# Side-chain changes in an antibody Fv against a MarR family regulator

A surface that mixes aromatic and aliphatic side chains with acids and bases poses a double problem: a binder must cover the nonpolar groups without stranding charges away from water or a partner. The site considered here, on a MarR family transcriptional regulator from the TACK group, presented such a mixture across helices, loops and strands.

Target sequence: MNPKRFMIATLLYIFGPKSVGDIAKALNLSLGDVDNHLRRMKREGYIELRRTPTLRGPRVFARLTAKGIEEYERLVDNLKNFASGLRRELMGTSIGINHSQSSL

Starting Fv: VH: EVQLVQSGAEVKKPGSSVKVSCKASGGSKRGYTISWVRQAPGQGLEWMGGILRLLGFINYAQKFQGRVTITADESTSTAYMELSSLRSEDTAVYYCARFPPPSSPDPEYFDSWGQGTLVTVSS VL: NFMLTQPHSVSESPGKTVTISCTRSSGGSIPYNLYWYQQRPGSAPTTVIYRDDNRPSGVPDRFSGSIDSSSNSASLTISGLKTEDEADYYCQSSQDNSLTRVFGGGTKLTVL

Predicted complex (target, then binder):
């Protein structure tokens, strides 16, 4: 999983559709870098791109597809489950720190 | 239809803290954000911060960094805003507002606002 | 960080047209992804324009947004002005390279 793609997906999840320029500005990425990542995400079916009229002329907007939303939420759930499992493992093993607290 | 219900008005002394709650009912239970916006008497709107409940991502306005704490309780569908080291200029109505999840039919604007909570800071 | 500047007040007669400006303070490009909010006394704000000139469902088409490149500003226009349009109006955008939101100072609209 590419970290820049995760940041782009997070932005689209929080704010909804955004233009390529807005994504680049918000994440401090080059236009070319954003364009490359969006093309890959579109190819995998995670986003759609639409040329949309705006007051400043036509712009290409990215948005998450239903597949993109589902995959993002699955990724977030997996990260939460990993973090929860790691916390239980550290508390359960009591490596040094917990044994010290016990004797005090 | 989404409803946001906030806790009642509070009177606080300078130097103390206040914690305002915002309970969501109806609508999607995940993937939305809660923003906090305040308004001093006769003044404009001021964004304080927000939380994405899915990840617990929290973002604060620079002005409030270090004094504001935004949290959420997923089991009760309730968000909280706590403002510490209160001053008289913190007297305001505090609003919560919901920004819908991306699967919503209208995902690009706030779809619900709380009724507001008046916090008065006086000696 | 930049600020958004609005006139403090505007007034106009029923049936006429009013325009409320919103100007970026730092000399960057004209504001984009602007929202406009209406707030009646004692009530929470409501969105009347999102992302430049889009209207939420239920907002009448006499509310419109525009951009003026020459003055580096955005505007809310209310045509066919009605007495119920008397309210405070705020523009709102995101800060550059930030996920934070910034409101304009607000404009009190009086319908005479």
């Amino acid at each position: 999983m590419n970290p820049k793609r995760f940041m782009i997906a997070t932005l689209l999840y929080i704010f909804g559709p955004k233009s390529v320029g807005d994504i680049a500005k918000a994440l401090n990425l080059s236009l070319g870098d954003v364009d490359n990542h969006l093309r890959r995400m579109k190819r995998e079916g995670y986003i759609e791109l639409r040329r949309t009229p705006t007051l400043r002329g036509p712009r290409v907007f990215a948005r998450l597809t239903a597949k993109g939303i589902e995959e993002y939420e699955r990724l977030v759930d997996n990260l939460k489950n990993f973090a929860s499992g790691l916390r239980r493992e550290l508390m359960g093993t009591s490596i040094g720190i917990n044994h010290s607290q016990s004797s005090l | 239809e989404v409803q946001l219900v906030q806790s009642g008005a509070e009177v606080k002394k300078p130097g103390s803290s206040v914690k305002v709650s915002c309970k969501a009912s109806g609508g999607s239970k995940r993937g939305y954000t809660i923003s906090w916006v305040r308004q001093a008497p006769g003044q404009g709107l001021e964004w304080m911060g927000g939380i994405l409940r899915l990840l617990g991502f929290i973002n604060y306005a620079q002005k409030f960094q270090g004094r504001v704490t935004i949290t959420a309780d997923e089991s009760t569908s309730t968000a909280y805003m706590e403002l510490s080291s209160l001053r008289s200029e913190d007297t305001a109505v505090y609003y919560c507002a919901r920004f819908p999840p991306p699967s919503s039919p209208d995902p690009e604007y706030f779809d619900s606002w709380g009724q507001g909570t008046l916090v008065t800071v006086s000696s | 960080n930049f600020m958004l500047t609005q006139p403090h007040s505007v007034s106009e007669s029923p049936g006429k047209t009013v325009t409320i400006s919103c100007t970026r303070s730092s000399g960057g490009s004209i504001p984009y992804n602007l929202y406009w909010y209406q707030q009646r006394p004692g009530s929470a704000p409501t969105t009347v324009i999102y992302r430049d000139d889009n209207r939420p469902s239920g907002v009448p088409d006499r509310f419109s947004g525009s951009i003026d490149s020459s003055s580096n500003s955005a505007s809310l226009t209310i045509s066919g002005l009605k007495t119920e349009d008397e309210a405070d109006y705020y523009c709102q955008s995101s800060q550059d390279n930030s996920l934070t939101r910034v409101f304009g100072g607000g404009t009190k609209l009086t319908v005479l």

Variants were ranked against the incumbent, the best design up to that round. All structures and outcomes came from computation, and no affinity was measured. Binder residues carry H: or L: for the heavy or light chain and are numbered sequentially along each; target residues have no prefix.

## Round 1: L:I30Q

L:I30Q, in CDR-L1, was predicted to diminish binding. The isoleucine had made a backbone hydrogen bond to R56, whereas glutamine only grazed T54 and F61. The pose shifted, and H:P102 left Y13 and I69.

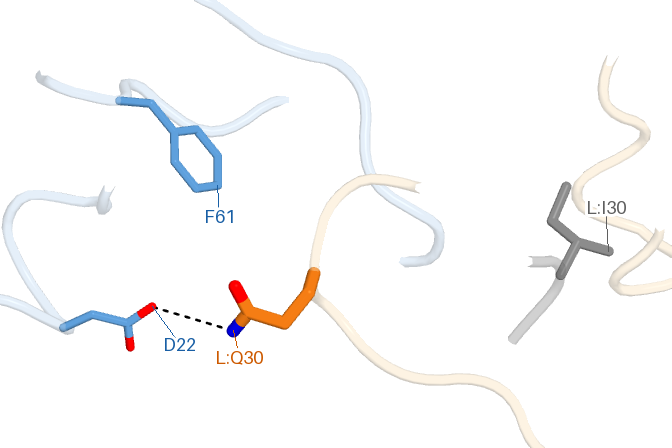
L:I30Q with D22 and F61, the old binder overlaid on the new pose; old side chains are gray, new ones orange and target residues blue. Throughout, dashed lines are the polar contacts of just the one model drawn; some don't hold up in repeat predictions, and the text doesn't count them.

## Round 2: L:D52N

With L:D52N in CDR-L2, predicted binding was weaker. The aspartate had only brushed L55, and its neutral amide counterpart made no lasting contact. In the shifted pose, H:L54 lost Y72 and H:P102 lost Y13.

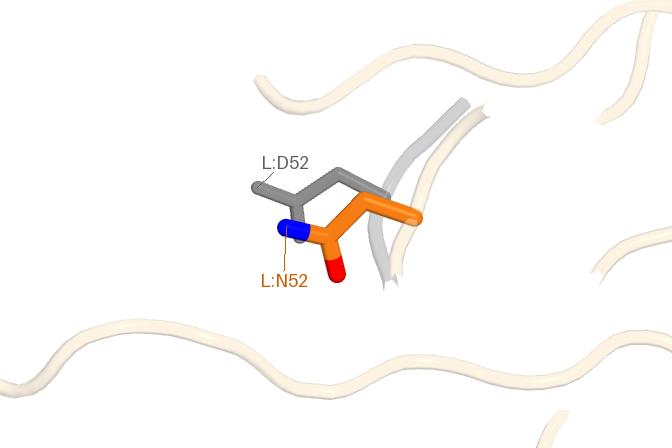
L:D52N in overlay, with no target residue near enough to draw.

## Round 3: H:R30H

H:R30H, in CDR-H1, was predicted to destabilize the complex severely. Arginine had formed a salt bridge with D77, despite lying near K80, and the histidine variant could not be placed reliably. Shorter and mostly uncharged, histidine probably could not sustain that ion pair.

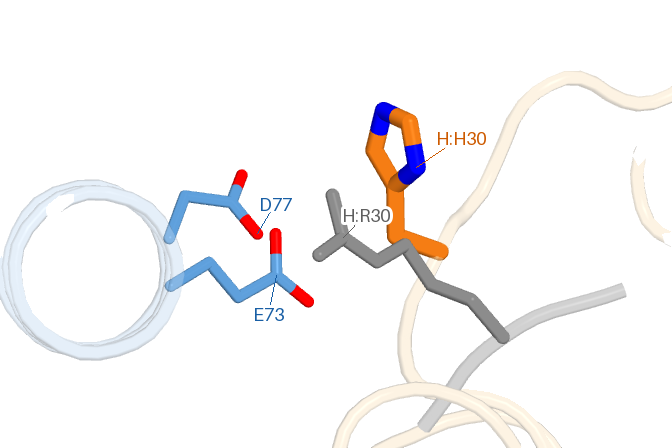
H:R30H with E73 and D77.

## Round 4: H:G31S/H:E108I

Predicted binding was reduced by H:G31S/H:E108I. In CDR-H1, serine turned glycine's faint contact with Y13 into packing and added a backbone hydrogen bond to E73. In CDR-H3, isoleucine gave up the glutamate's contact with P17. The Fv adopted a different pose, and the two effects could not be separated.

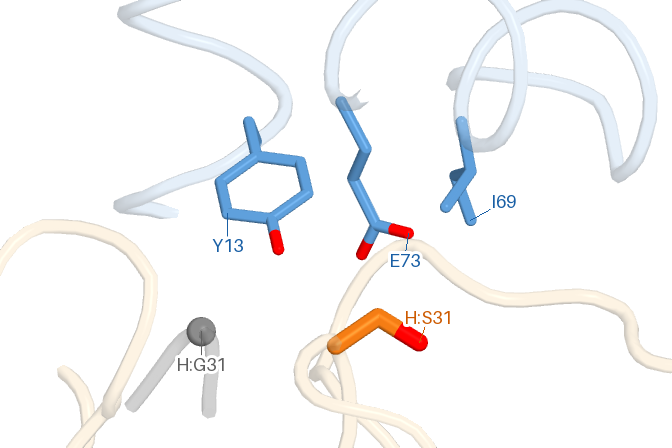
H:G31S with Y13, I69 and E73.

## Round 5: L:D52F

L:D52F gave weaker predicted binding. The aromatic ring found no stable partner in place of the aspartate's marginal contact with L55. As the pose shifted, H:G31 gained backbone hydrogen bonds, but H:P102 left I69 and H:E108 left P17.

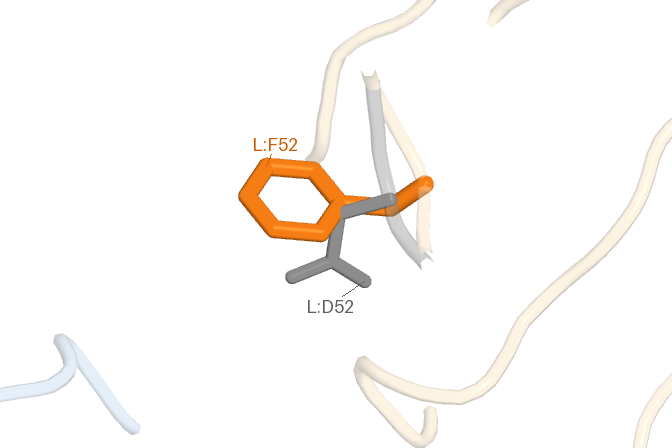
L:D52F in overlay, with no target residue within drawing range.

## Round 6: H:E108Y

H:E108Y was predicted to diminish binding. Like isoleucine before it, tyrosine failed to keep the contact with P17, and the Fv sat differently. The flexible, charged glutamate may have suited this loop better than either less polar replacement.

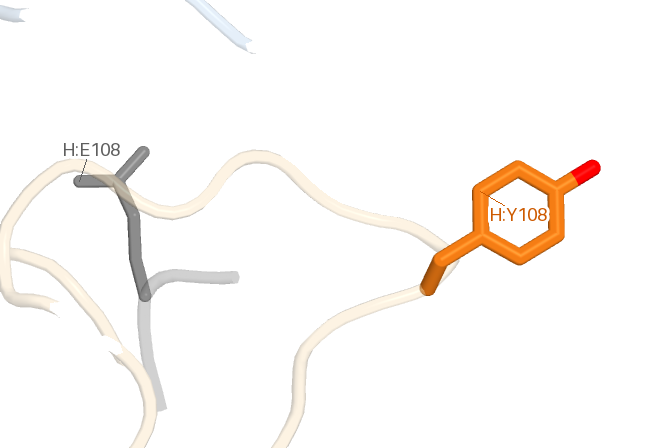
H:E108Y in overlay, with no target residue close enough to show.

## Round 7: L:D52Y

L:D52Y reduced predicted binding. Tyrosine grazed R50 instead of L55, in a different pose. All three replacements had removed a negative charge, suggesting that the charge mattered, although the aspartate's sparse contacts at this stage did not show why.

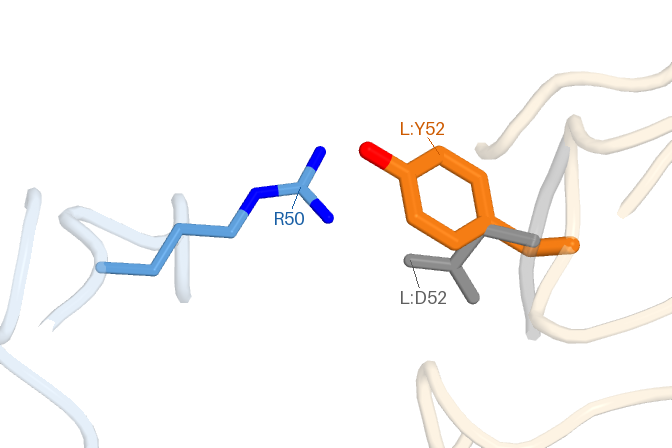
L:D52Y in overlay, with R50.

## Round 8: H:R30K/L:P31S

The pair H:R30K/L:P31S was predicted to destabilize the complex. Lysine preserved the salt bridge to D77, but serine in CDR-L1 lost the proline's backbone hydrogen bond to R56, and CDR-H3 packing rearranged. The serine was a plausible cause, though neither change was tested alone.

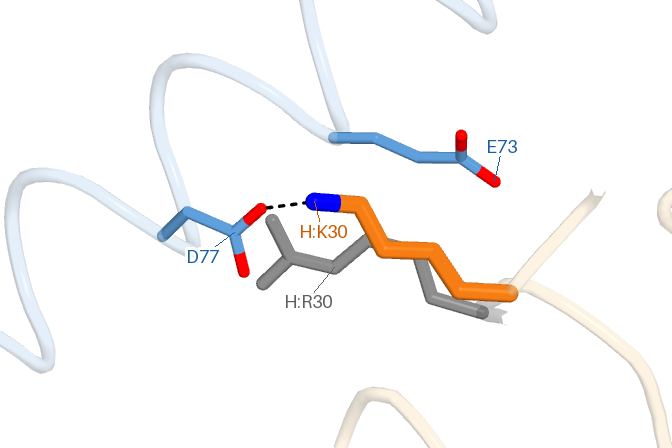
H:R30K in overlay, with E73 and D77.

## Round 9: L:P31K

Predicted binding was weaker with L:P31K. The backbone bond to R56 again disappeared, and lysine found no steady partner in the shifted pose. Proline restricts backbone rotation and may have held the loop in position for that bond.

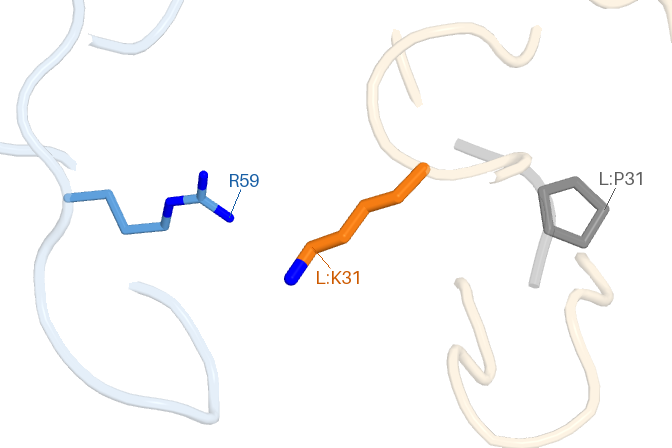
L:P31K in overlay, with R59.

## Round 10: L:P31A/L:D53S

L:P31A/L:D53S reduced predicted binding, leaving the starting Fv as the incumbent. Alanine lost the bond to R56 and merely brushed T52, while serine in CDR-L2 lost the aspartate's packing against L55. The result fitted a structural role for proline, but either loss could have contributed.

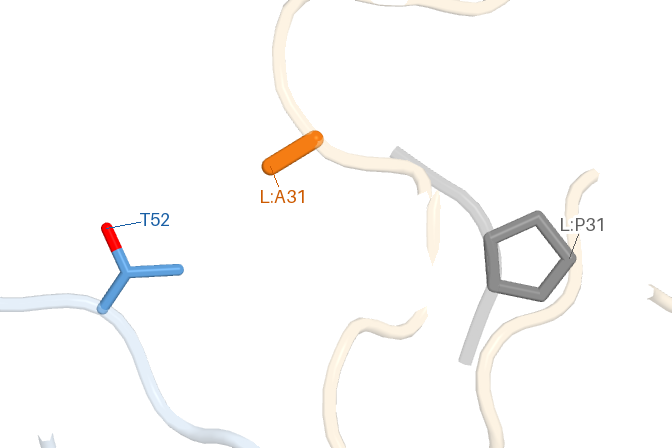
L:P31A in overlay, with T52.

## Round 11: L:N33D/L:L99F

L:N33D/L:L99F was predicted to boost binding, and both changes were carried forward. In CDR-L3, leucine had packed against F15 alone, whereas phenylalanine reached M7, T10, L11, I14, F15 and L27, a largely nonpolar patch suited to a broad ring. In CDR-L1, the new aspartate exchanged asparagine's hydrogen bond to D22 for a salt bridge with K18, while lying close to the like charge of D22. Burial, ion pairing or both could have accounted for the gain.

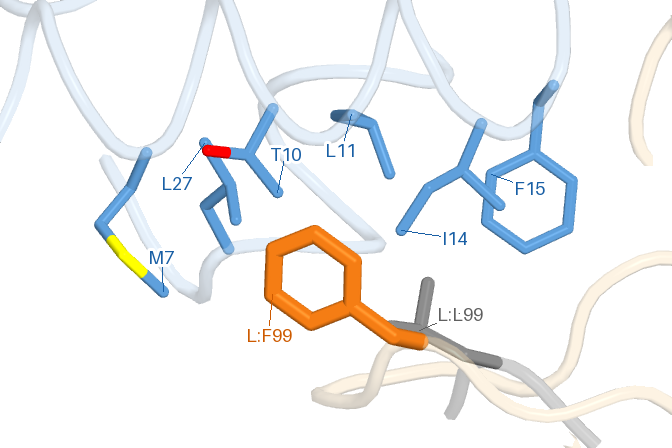
L:L99F with M7, T10, L11, I14, F15 and L27.

## Round 12: L:L34F

Predicted binding was stronger with L:L34F, which joined the incumbent. This CDR-L1 leucine had made no persistent contact, and phenylalanine only skimmed R56. The pose shifted, however: L:Y32 gained packing against K25 and a backbone hydrogen bond to R56, and L:D33 formed a salt bridge with R56. The larger side chain probably acted indirectly, by positioning its neighbors.

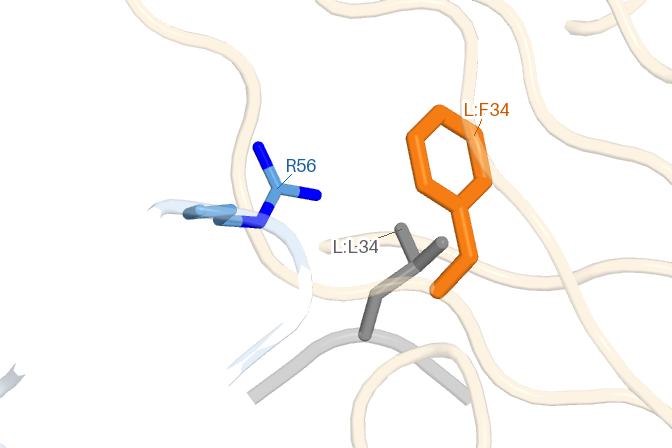
L:L34F with R56.

## Round 13: H:G31E

H:G31E sharply reduced predicted binding. Glutamate packed against Y13 and made a backbone hydrogen bond to it, where glycine had scarcely made contact. Yet the adjacent H:R30 switched its salt bridge from D77 to E73, and H:F57 lost I14. The new acid may have diverted the arginine, at a cost that the local gains did not repay.

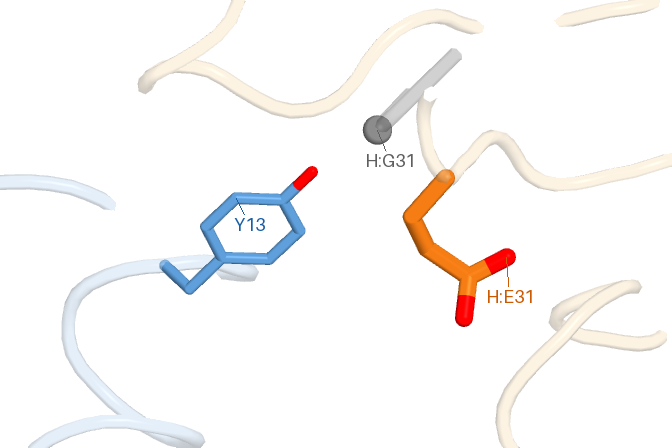
H:G31E with Y13.

## Round 14: H:P102Y

With H:P102Y in CDR-H3, predicted binding was far weaker. Proline had rested against Y13 and I69, whereas tyrosine lay against F15, G16 and P17 in a different pose. The original site apparently accommodated a compact ring better than a long aromatic side chain.

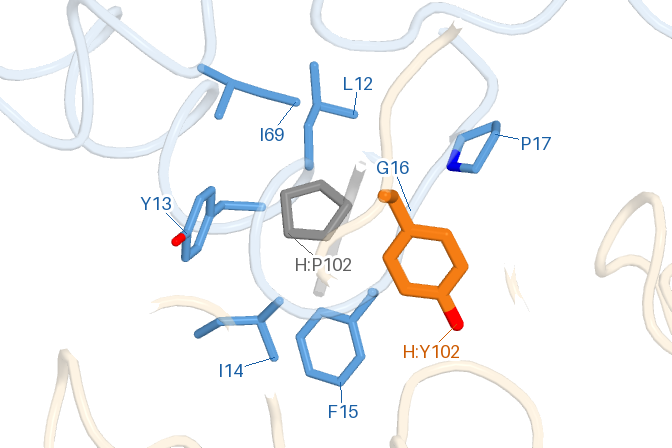
H:P102Y with the target segment L12 to P17 and with I69.

## Round 15: L:R101L

L:R101L, in CDR-L3, was predicted to diminish binding. Leucine lost the arginine's glancing contact with F15, which hardly explained the result. L:Y32 also lost its backbone bond to R56, so the arginine may have supported CDR-L1 indirectly.

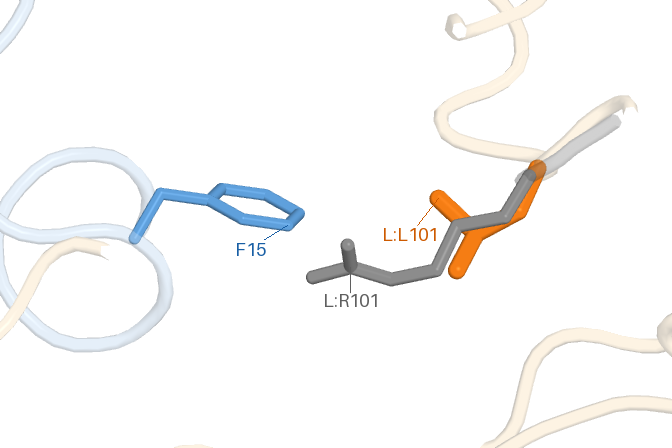
L:R101L with F15.

## Round 16: L:S98P

L:S98P improved predicted binding and was retained. Serine in CDR-L3 had hydrogen-bonded to K18; proline instead packed against F15 and A26. L:S29 gained a hydrogen bond to K25, and L:Y32 one to the backbone of A26. Proline plausibly extended the nonpolar surface beside L:F99 while stiffening the loop.

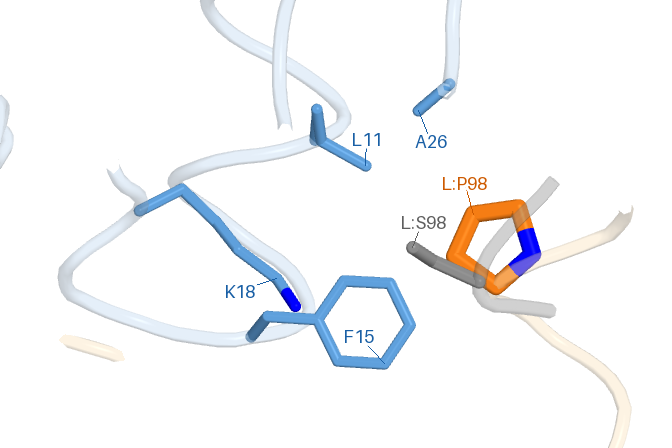
L:S98P with L11, F15, K18 and A26.

## The L:N33D/L:L34F/L:S98P/L:L99F variant

The highest-ranked design combined these four light-chain changes. Its predicted binding was far stronger than that of the starting Fv, and its interface was modelled with confidence.

Final Fv: VH: EVQLVQSGAEVKKPGSSVKVSCKASGGSKRGYTISWVRQAPGQGLEWMGGILRLLGFINYAQKFQGRVTITADESTSTAYMELSSLRSEDTAVYYCARFPPPSSPDPEYFDSWGQGTLVTVSS VL: NFMLTQPHSVSESPGKTVTISCTRSSGGSIPYDFYWYQQRPGSAPTTVIYRDDNRPSGVPDRFSGSIDSSSNSASLTISGLKTEDEADYYCQSSQDNPFTRVFGGGTKLTVL

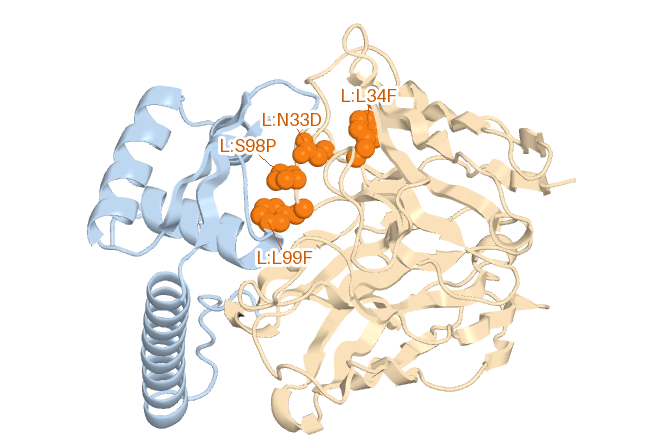
The whole final complex, with the target pale blue, the binder pale orange and the side chains that differ from the start as orange spheres.

On the target's nonpolar surface, the predictions favored hydrophobic side chains of fitting size. L:F99 covered L11, I14 and F15, with L:P98 and H:F99 also meeting F15. H:L52, H:L54 and H:L55 together covered Y13, I14, Y72 and V76, and the compact H:P102 lay against Y13 and I69.

Around this surface, they favored complementary charges: a long cation at H:R30 for D77, an acid at L:D33 for R56 and R59, and another at L:D52, which paired with R56 in the final model. CDR-L1 fared best with L:P31 and L:Y32 making backbone bonds to R56, and with the aromatic L:F34 nearby.

The predictions disfavored histidine at H:R30, tyrosine at H:P102, leucine at L:R101 and loss of the acid at L:D52 or H:E108. Every variant that replaced L:P31 or enlarged H:G31 also ranked lower. New contacts alone were a poor guide, because several variants gained them while displacing established ones elsewhere.